Mutating a nanobody against a bacterial protein

The target was a bacterial pyridoxamine 5'-phosphate oxidase N-terminal domain-containing protein.

Target sequence: MFGLARSGVLATHGEHGFPHLVPIVFGVVDDDTIVTAVDHKPKTSSNLVRLKNIARNPLVSVLVNDYHEDWSTLWWARADGIATVTNQIEERLAASLVHRYEDYSNTPPVGPWITIRVERWSGWSADTARLHVREDPA

Starting nanobody, numbered sequentially along the chain: QVQLQESGGGLVQAGGSLRLSCAASGSISSAYQTTWYRQAPGKQREWVATMLDDDEAFYASSVEGRFTLSRDNAKNTVYLQMNSLKPEDTAVYYCNLVDYRNQYWGQGTQVTVSS

Here is the predicted structure of the unmutated complex.
């Protein structure tokens, strides 16, 4: 269900105690890994808040949901995990993101890359038969 | 598989310098980050600095301009050069190494800055 979403929200720990939230697009690998990218290099200070937050505290969450006026079809899913920021990435991990989006297939992101090892999946749906929730990590 | 050993701590007077080392042994992924944390007695662990896989680095505001990360890939070692040390820098310094699958910690090295 998480992989059905085309966009999500990345939550990181803000420096002054506020949660920090940004929209992301992402790939999923091996049912335990989320990949996203930032188009700007981390050397510029003005738009790197999420990268500094992850460097300071790598515990992150990603929330996805799907809203429709038919509330019987509503759902959300969340991954809680540990993020790593790198400027290089394995091709297989990069492909999980790049091939999902036409703009990235045409002009791949240059990084830095954010890779999240998922520790816990959570979710809910109005039709609970459609949601696969893992209560117990492997 | 990967073991981290911190070294280079000790006692130094305020205004002095120390260089900490984090040496990794074993098999290391080519894409990883190395982070220094510190913990003073009675306080929560505090982030100090992080170095990415291509030598880009981020620093806590409390140490920026005074501390510098560097790497010697031939020795699989990341260094934390600490200049202009202050008594509030007194802590046990821990090295952490993370790739997308694994996380590793060292045992820590004590840094004590006397006034």

All structures and effects on binding described here were computed predictions, not laboratory measurements.

The first step made three mutations in the nanobody: Asp54→Phe, Glu56→Leu and Tyr100→Phe. Asp54 had hydrogen-bonded to the target's Asn87, Glu56 had grazed its Lys43 and Asn87, and Tyr100 had rested on its Leu93 and Thr115. Predicted affinity rose, and this design became the reference for further mutations. Phe54 lay against target Thr86 and Asn87, Leu56 brushed Leu51, and Phe100 kept Thr115. Shedding two charges may have made the surface easier to bury, but the whole nanobody also shifted, obscuring the cause.

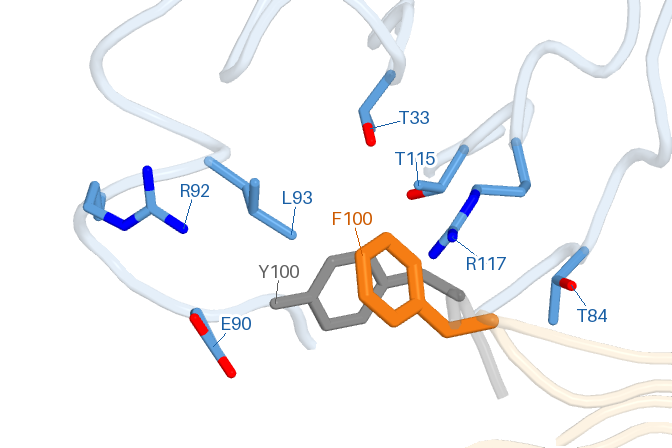
Tyr100→Phe near target Leu93 and Thr115, with the old side chain gray, the new one orange and target residues blue. The close-ups each come from a single predicted structure, whose polar contacts are dashed; the discussion ignores those that don't recur across predictions.

Next came Ala31→Thr and Gln33→Met. Ala31 had touched the target's Thr86, while Gln33 had touched its Thr84 and hydrogen-bonded to its Val85 backbone. The pair was predicted to be neutral, so the reference stood. Thr31 stayed on target Thr86 and Met33 met Ile54 and Thr84, perhaps trading a hydrogen bond for packing of similar worth.

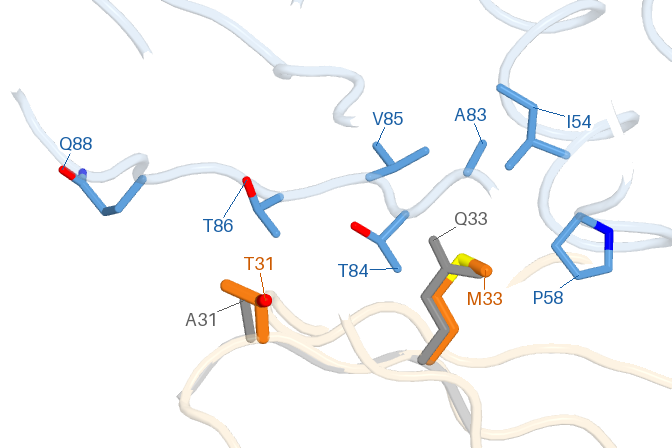
Gln33→Met and Ala31→Thr beside target Ile54, Thr84, Val85 and Thr86.

The third step combined Val98→Arg and Gln103→Glu. Val98 had only skimmed the target's Pro58 and Ile82 through Thr84, and Gln103 its Ile82. The mutations were predicted to stabilize the complex greatly, and both were carried forward. Arg98 lay against target Pro58 and hydrogen-bonded to Thr84 and the Ala83 backbone, while Glu103 made no lasting contact. Arginine's long, hydrogen-donating side chain probably reached a strand that valine hardly could, although contacts elsewhere also rearranged.

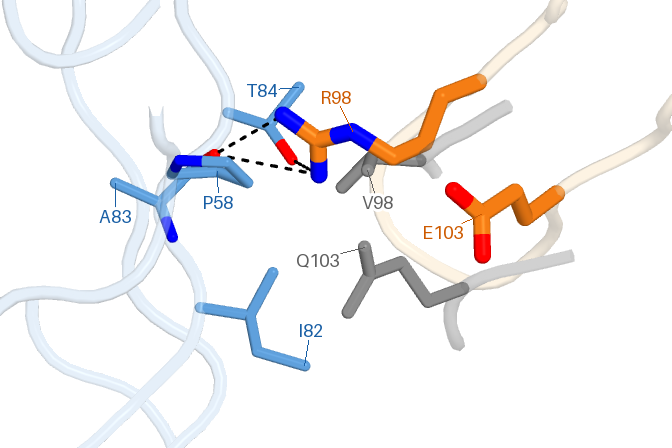
Val98→Arg and Gln103→Glu with target Pro58, Ile82, Ala83 and Thr84.

Asp53→Gln and Arg101→Leu followed. Asp53 had sat against the target's Thr86 and hydrogen-bonded to its Asn87 backbone, and Arg101 had grazed its Arg117. Predicted affinity fell, and neither mutation was kept. Gln53 touched target Thr86 and Asn87 without that bond, and Leu101 still only grazed Arg117. The short aspartate may have been better placed to accept a backbone hydrogen bond.

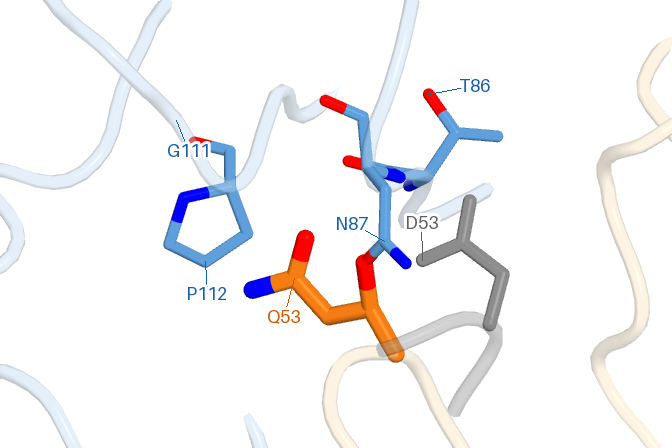
Asp53→Gln near target Thr86 and Asn87, with the old binder laid onto the new pose.

The fifth step paired Asp53→Gly, at that same backbone bond, with Asp99→Glu, where the aspartate had lightly touched target Thr84. This was predicted to be deleterious. Gly53 scarcely reached target Asn87, Glu99 gained nothing, and the nanobody's Arg98 lost its hold on target Pro58 and Ala83. Glycine plausibly both removed an anchor and loosened the loop.

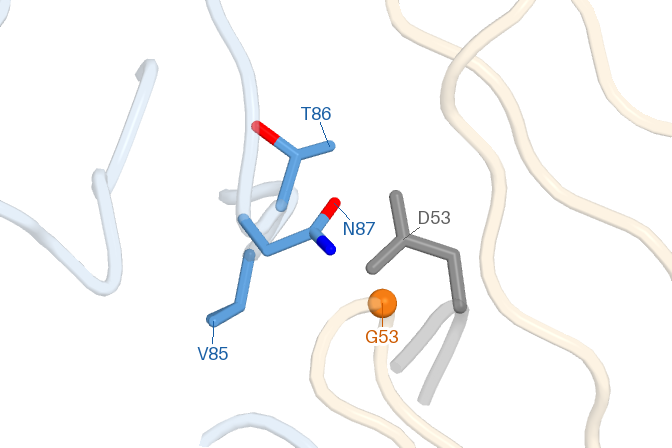
Asp53→Gly beside target Val85, Thr86 and Asn87.

Then came Thr50→Ile and Phe54→Val. Thr50 had touched the target's Ala55 and hydrogen-bonded to its backbone, while Phe54 had covered target Thr86, Asn87 and Pro112. Predicted affinity fell sharply, and the nanobody could not be placed reliably. Isoleucine lacks threonine's hydroxyl and valine lacks the ring's reach, so either loss could have been responsible.

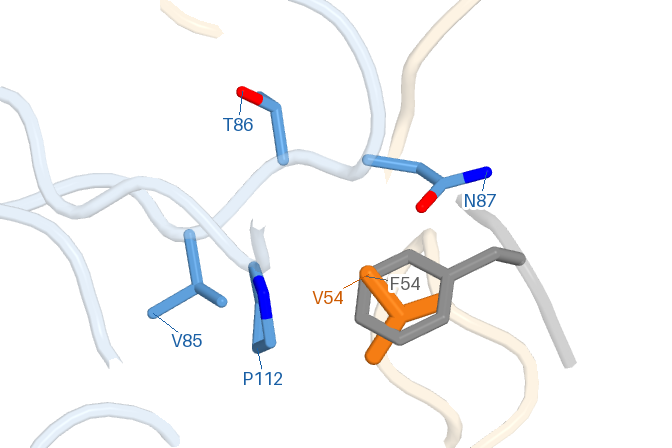
Phe54→Val with target Thr86, Asn87 and Pro112.

The seventh step introduced Phe58→Trp, Tyr59→Arg and Arg98→Leu. Phe58 had leaned on the target's helical Leu51 and Lys52, Tyr59's backbone had bonded to that lysine, and Arg98 had held target Pro58, Ala83 and Thr84. The trio was predicted to destabilize the complex severely. Trp58 added target Ala55, but Arg59 found no steady partner, and Leu98 touched target Pro58 and Ile82 without hydrogen bonds. Extra nonpolar contact apparently could not replace the polar links.

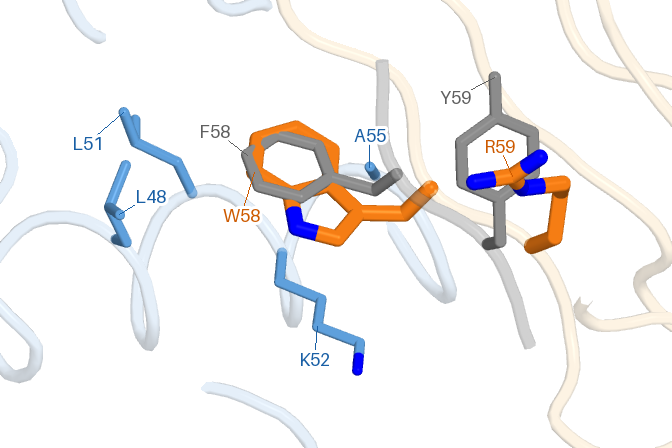
Phe58→Trp and Tyr59→Arg near target Leu51, Lys52 and Ala55.

Phe58→His and Arg98→Lys then altered the same helix and strand contacts, keeping a ring and a positive charge. They were predicted to be strongly deleterious, and no trustworthy arrangement emerged. Histidine is more polar than phenylalanine, and lysine lacks arginine's flat, branched hydrogen-bonding group, so both may have been poor substitutes.

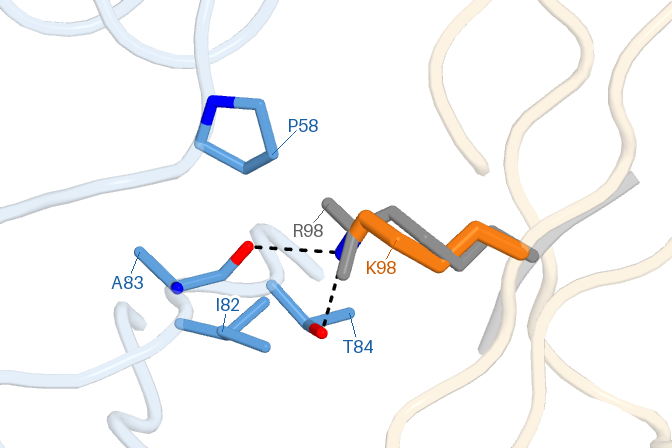
Arg98→Lys beside target Pro58, Ala83 and Thr84.

In the ninth step, Arg98→Trp and Asp99→Thr replaced the arginine bonded to target Ala83 and Thr84 and the aspartate that grazed the latter. Predicted affinity fell. Trp98 rested on target Ile82 without the hydrogen bonds, and Thr99 remained marginal. Bulk alone seemed not to do arginine's job.

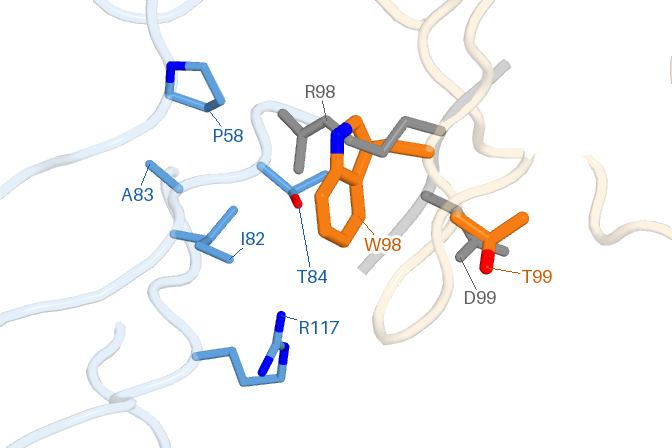
Arg98→Trp and Asp99→Thr with target Pro58, Ile82 and Thr84.

The tenth step joined Arg98→Lys, again at the contact with target Pro58, Ala83 and Thr84, to Phe100→Leu, where the ring had lain on target Thr115 and Arg117. The combination was predicted to destabilize the complex. Lys98 merely brushed target Pro58, while Leu100 touched Thr84 and Thr115. This suggested that positive charge at position 98 was not enough, though the leucine may have shared the blame.

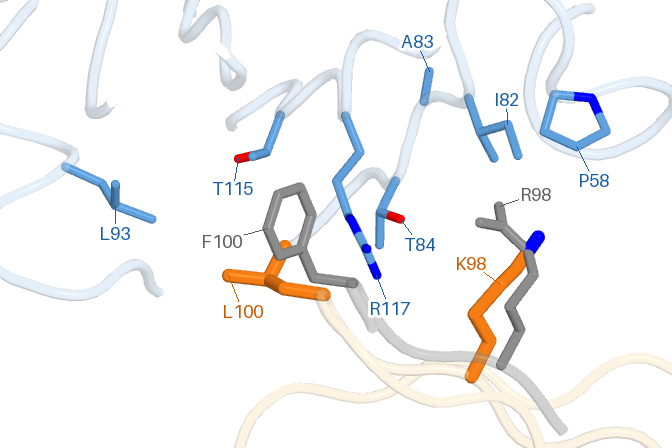
Phe100→Leu and Arg98→Lys near target Pro58, Thr84, Thr115 and Arg117.

Leu56→Val, Phe58→Gln and Phe100→Trp came next. On the target, Leu56 had grazed Leu51, Phe58 had covered Leu51 and Lys52, and Phe100 had met Thr115 and Arg117. There was a large fall in predicted affinity. Val56 lost steady contact, Gln58 touched target Lys52 and Ala55, and Trp100 spread over Glu90, Leu93 and Thr115. Uncovering the target's hydrophobic Leu51 may have outweighed the contacts gained.

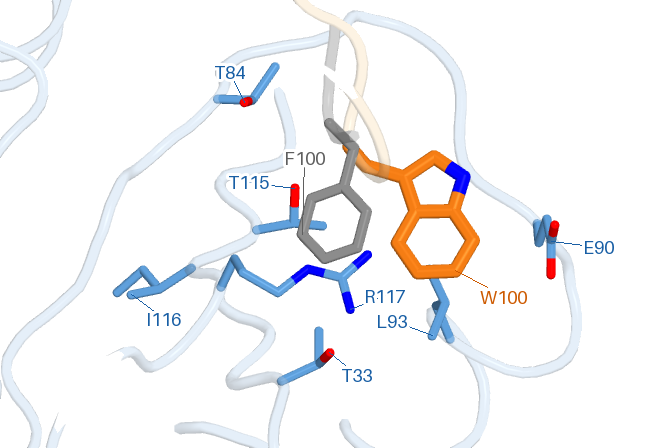
Phe100→Trp beside target Glu90, Leu93 and Thr115.

The twelfth step tried Phe58→Asn and Arg98→Gln, replacing the ring on target Leu51 and Lys52 and the arginine on Pro58, Ala83 and Thr84. The pair was predicted to be highly deleterious, with a placement too uncertain to read contacts from. These amides can form hydrogen bonds, but probably lacked the original residues' nonpolar surface and reach.

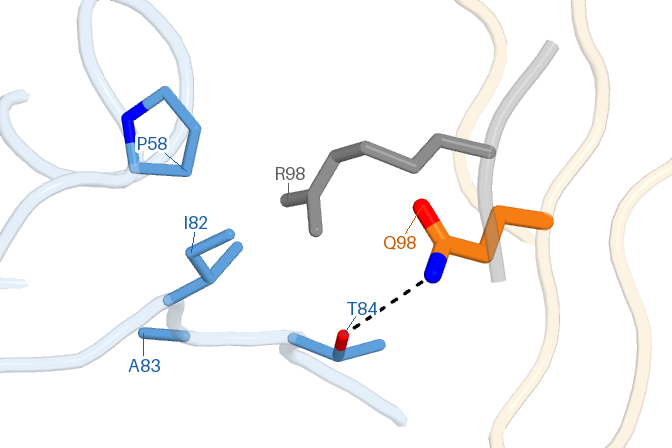
Arg98→Gln with target Pro58, Ala83 and Thr84.

Phe58→Arg and Arg98→Glu changed those two contacts again. Predicted affinity fell steeply, leaving the third step's design as the reference. No dependable pose was found, but Arg58 would presumably have faced the like charge of target Lys52, and glutamate cannot donate arginine's hydrogen bonds.

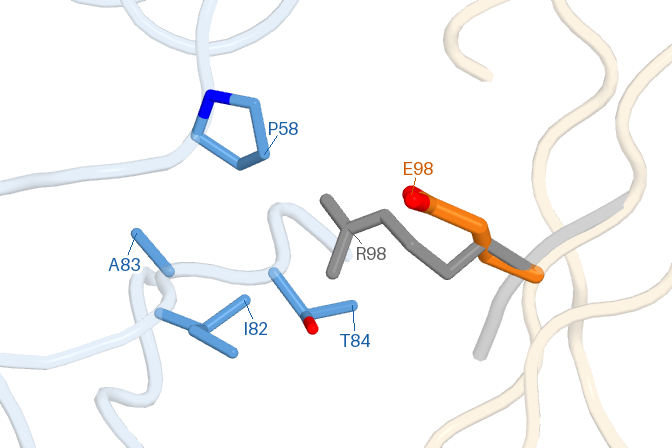
Arg98→Glu near target Pro58, Ala83 and Thr84, with the variant laid onto the earlier design's pose.

The fourteenth step combined Gln33→Met and Phe100→Arg. Gln33 by now only grazed the target's Val85, and Phe100 lay on its Thr115 and Arg117. The mutations were predicted to be beneficial, and both entered the reference. Met33 nestled against target Ala55, Thr84 and Val85. Arg100 formed a salt bridge with target Glu90 and touched Leu93, despite the like charge of nearby Arg92. Target Thr84 now hydrogen-bonded to the nanobody's Asp99 backbone instead of Arg98. Since Met33 had earlier belonged to a neutral pair, the salt bridge was an attractive explanation, but neither mutation was tested alone.

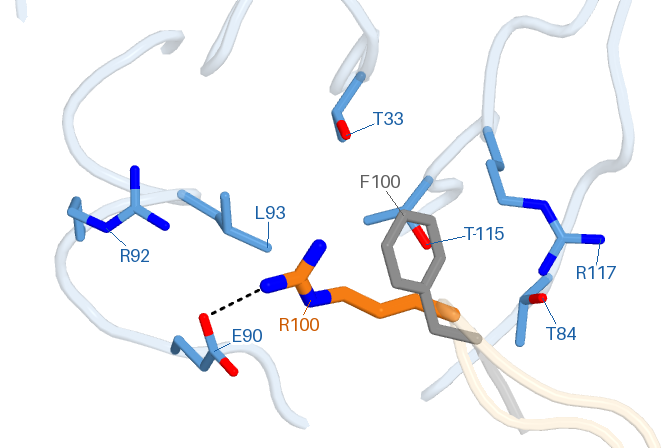
Phe100→Arg beside target Glu90, Arg92 and Leu93.

From there, Phe58→Arg and Asp99→Asn replaced the ring on target Leu51 and Lys52 and the residue whose backbone bonded to target Thr84. They were predicted to destabilize the complex greatly, and the nanobody's position became uncertain. Because asparagine could in principle keep a backbone bond, suspicion fell mainly on exchanging the ring for a charge.

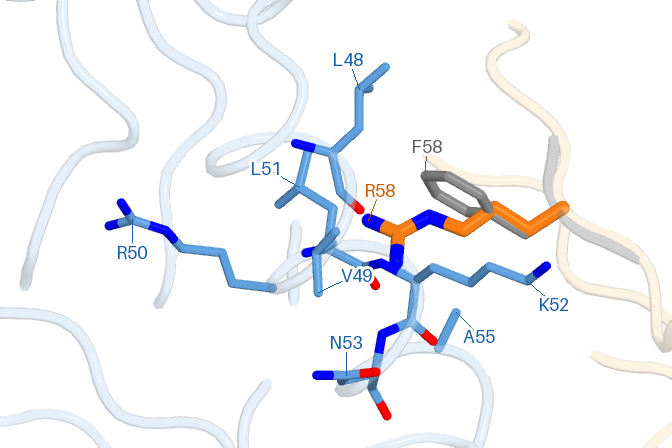
Phe58→Arg near target Leu51 and Lys52, with the variant laid onto the earlier design's pose.

The sixteenth step made Phe54→Asp and Arg100→Gln. Phe54 had rested on the target's Asn87 and Pro112, and Arg100 had engaged its Glu90 and Leu93. Predicted affinity fell, and the reference stayed. Asp54 hydrogen-bonded to target Asn87 but left Pro112, while Gln100 touched Leu93 and Thr115 without a salt bridge. New hydrogen bonds, here and elsewhere, apparently did not repay the lost ring and charge pair.

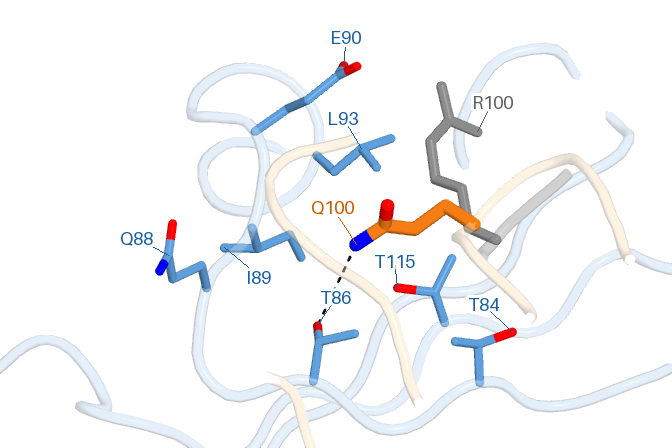
Arg100→Gln with target Glu90, Leu93 and Thr115.

The best design overall was therefore that of the fourteenth step, with predicted affinity far above the start. It carried Gln33→Met, Asp54→Phe, Glu56→Leu, Val98→Arg, Tyr100→Arg and Gln103→Glu.

Final nanobody: QVQLQESGGGLVQAGGSLRLSCAASGSISSAYMTTWYRQAPGKQREWVATMLDFDLAFYASSVEGRFTLSRDNAKNTVYLQMNSLKPEDTAVYYCNLRDRRNEYWGQGTQVTVSS

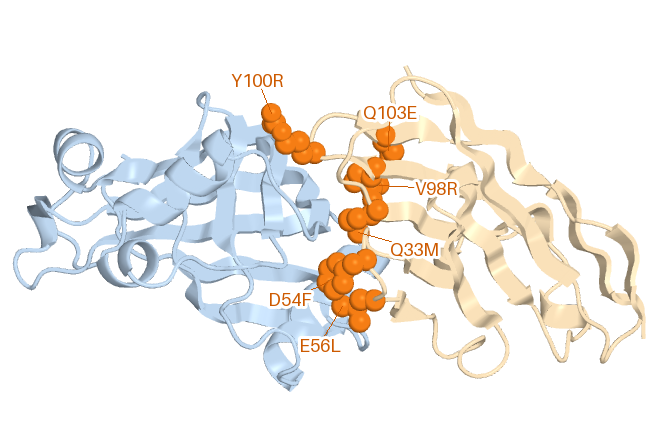
The final complex, with the target pale blue, the nanobody pale orange and side chains that differ from the start as orange spheres.

Against the target's helix, the predictions favored a nanobody with Phe58 covering Leu51 and Lys52, and with Trp47 and Thr50 hydrogen-bonding to the Ala55 backbone. Along the target's strand and loop from Thr84 to Asn87, they favored a flexible, nonpolar Met33, a short hydrogen-bond acceptor in Asp53 and an aromatic Phe54. They also favored two arginines, Arg98 reaching target Pro58 and Arg100 pairing with target Glu90, although the hydrogen bonds of Arg98 varied between designs.

The predictions disfavored polar or charged replacements for the nanobody's Phe58, smaller side chains at 54, and giving up Thr50 or Asp53. Every design that replaced Arg98, even with lysine, also lost predicted affinity. Since mutations always came in groups, these preferences remained inferences, best supported at positions 58 and 98.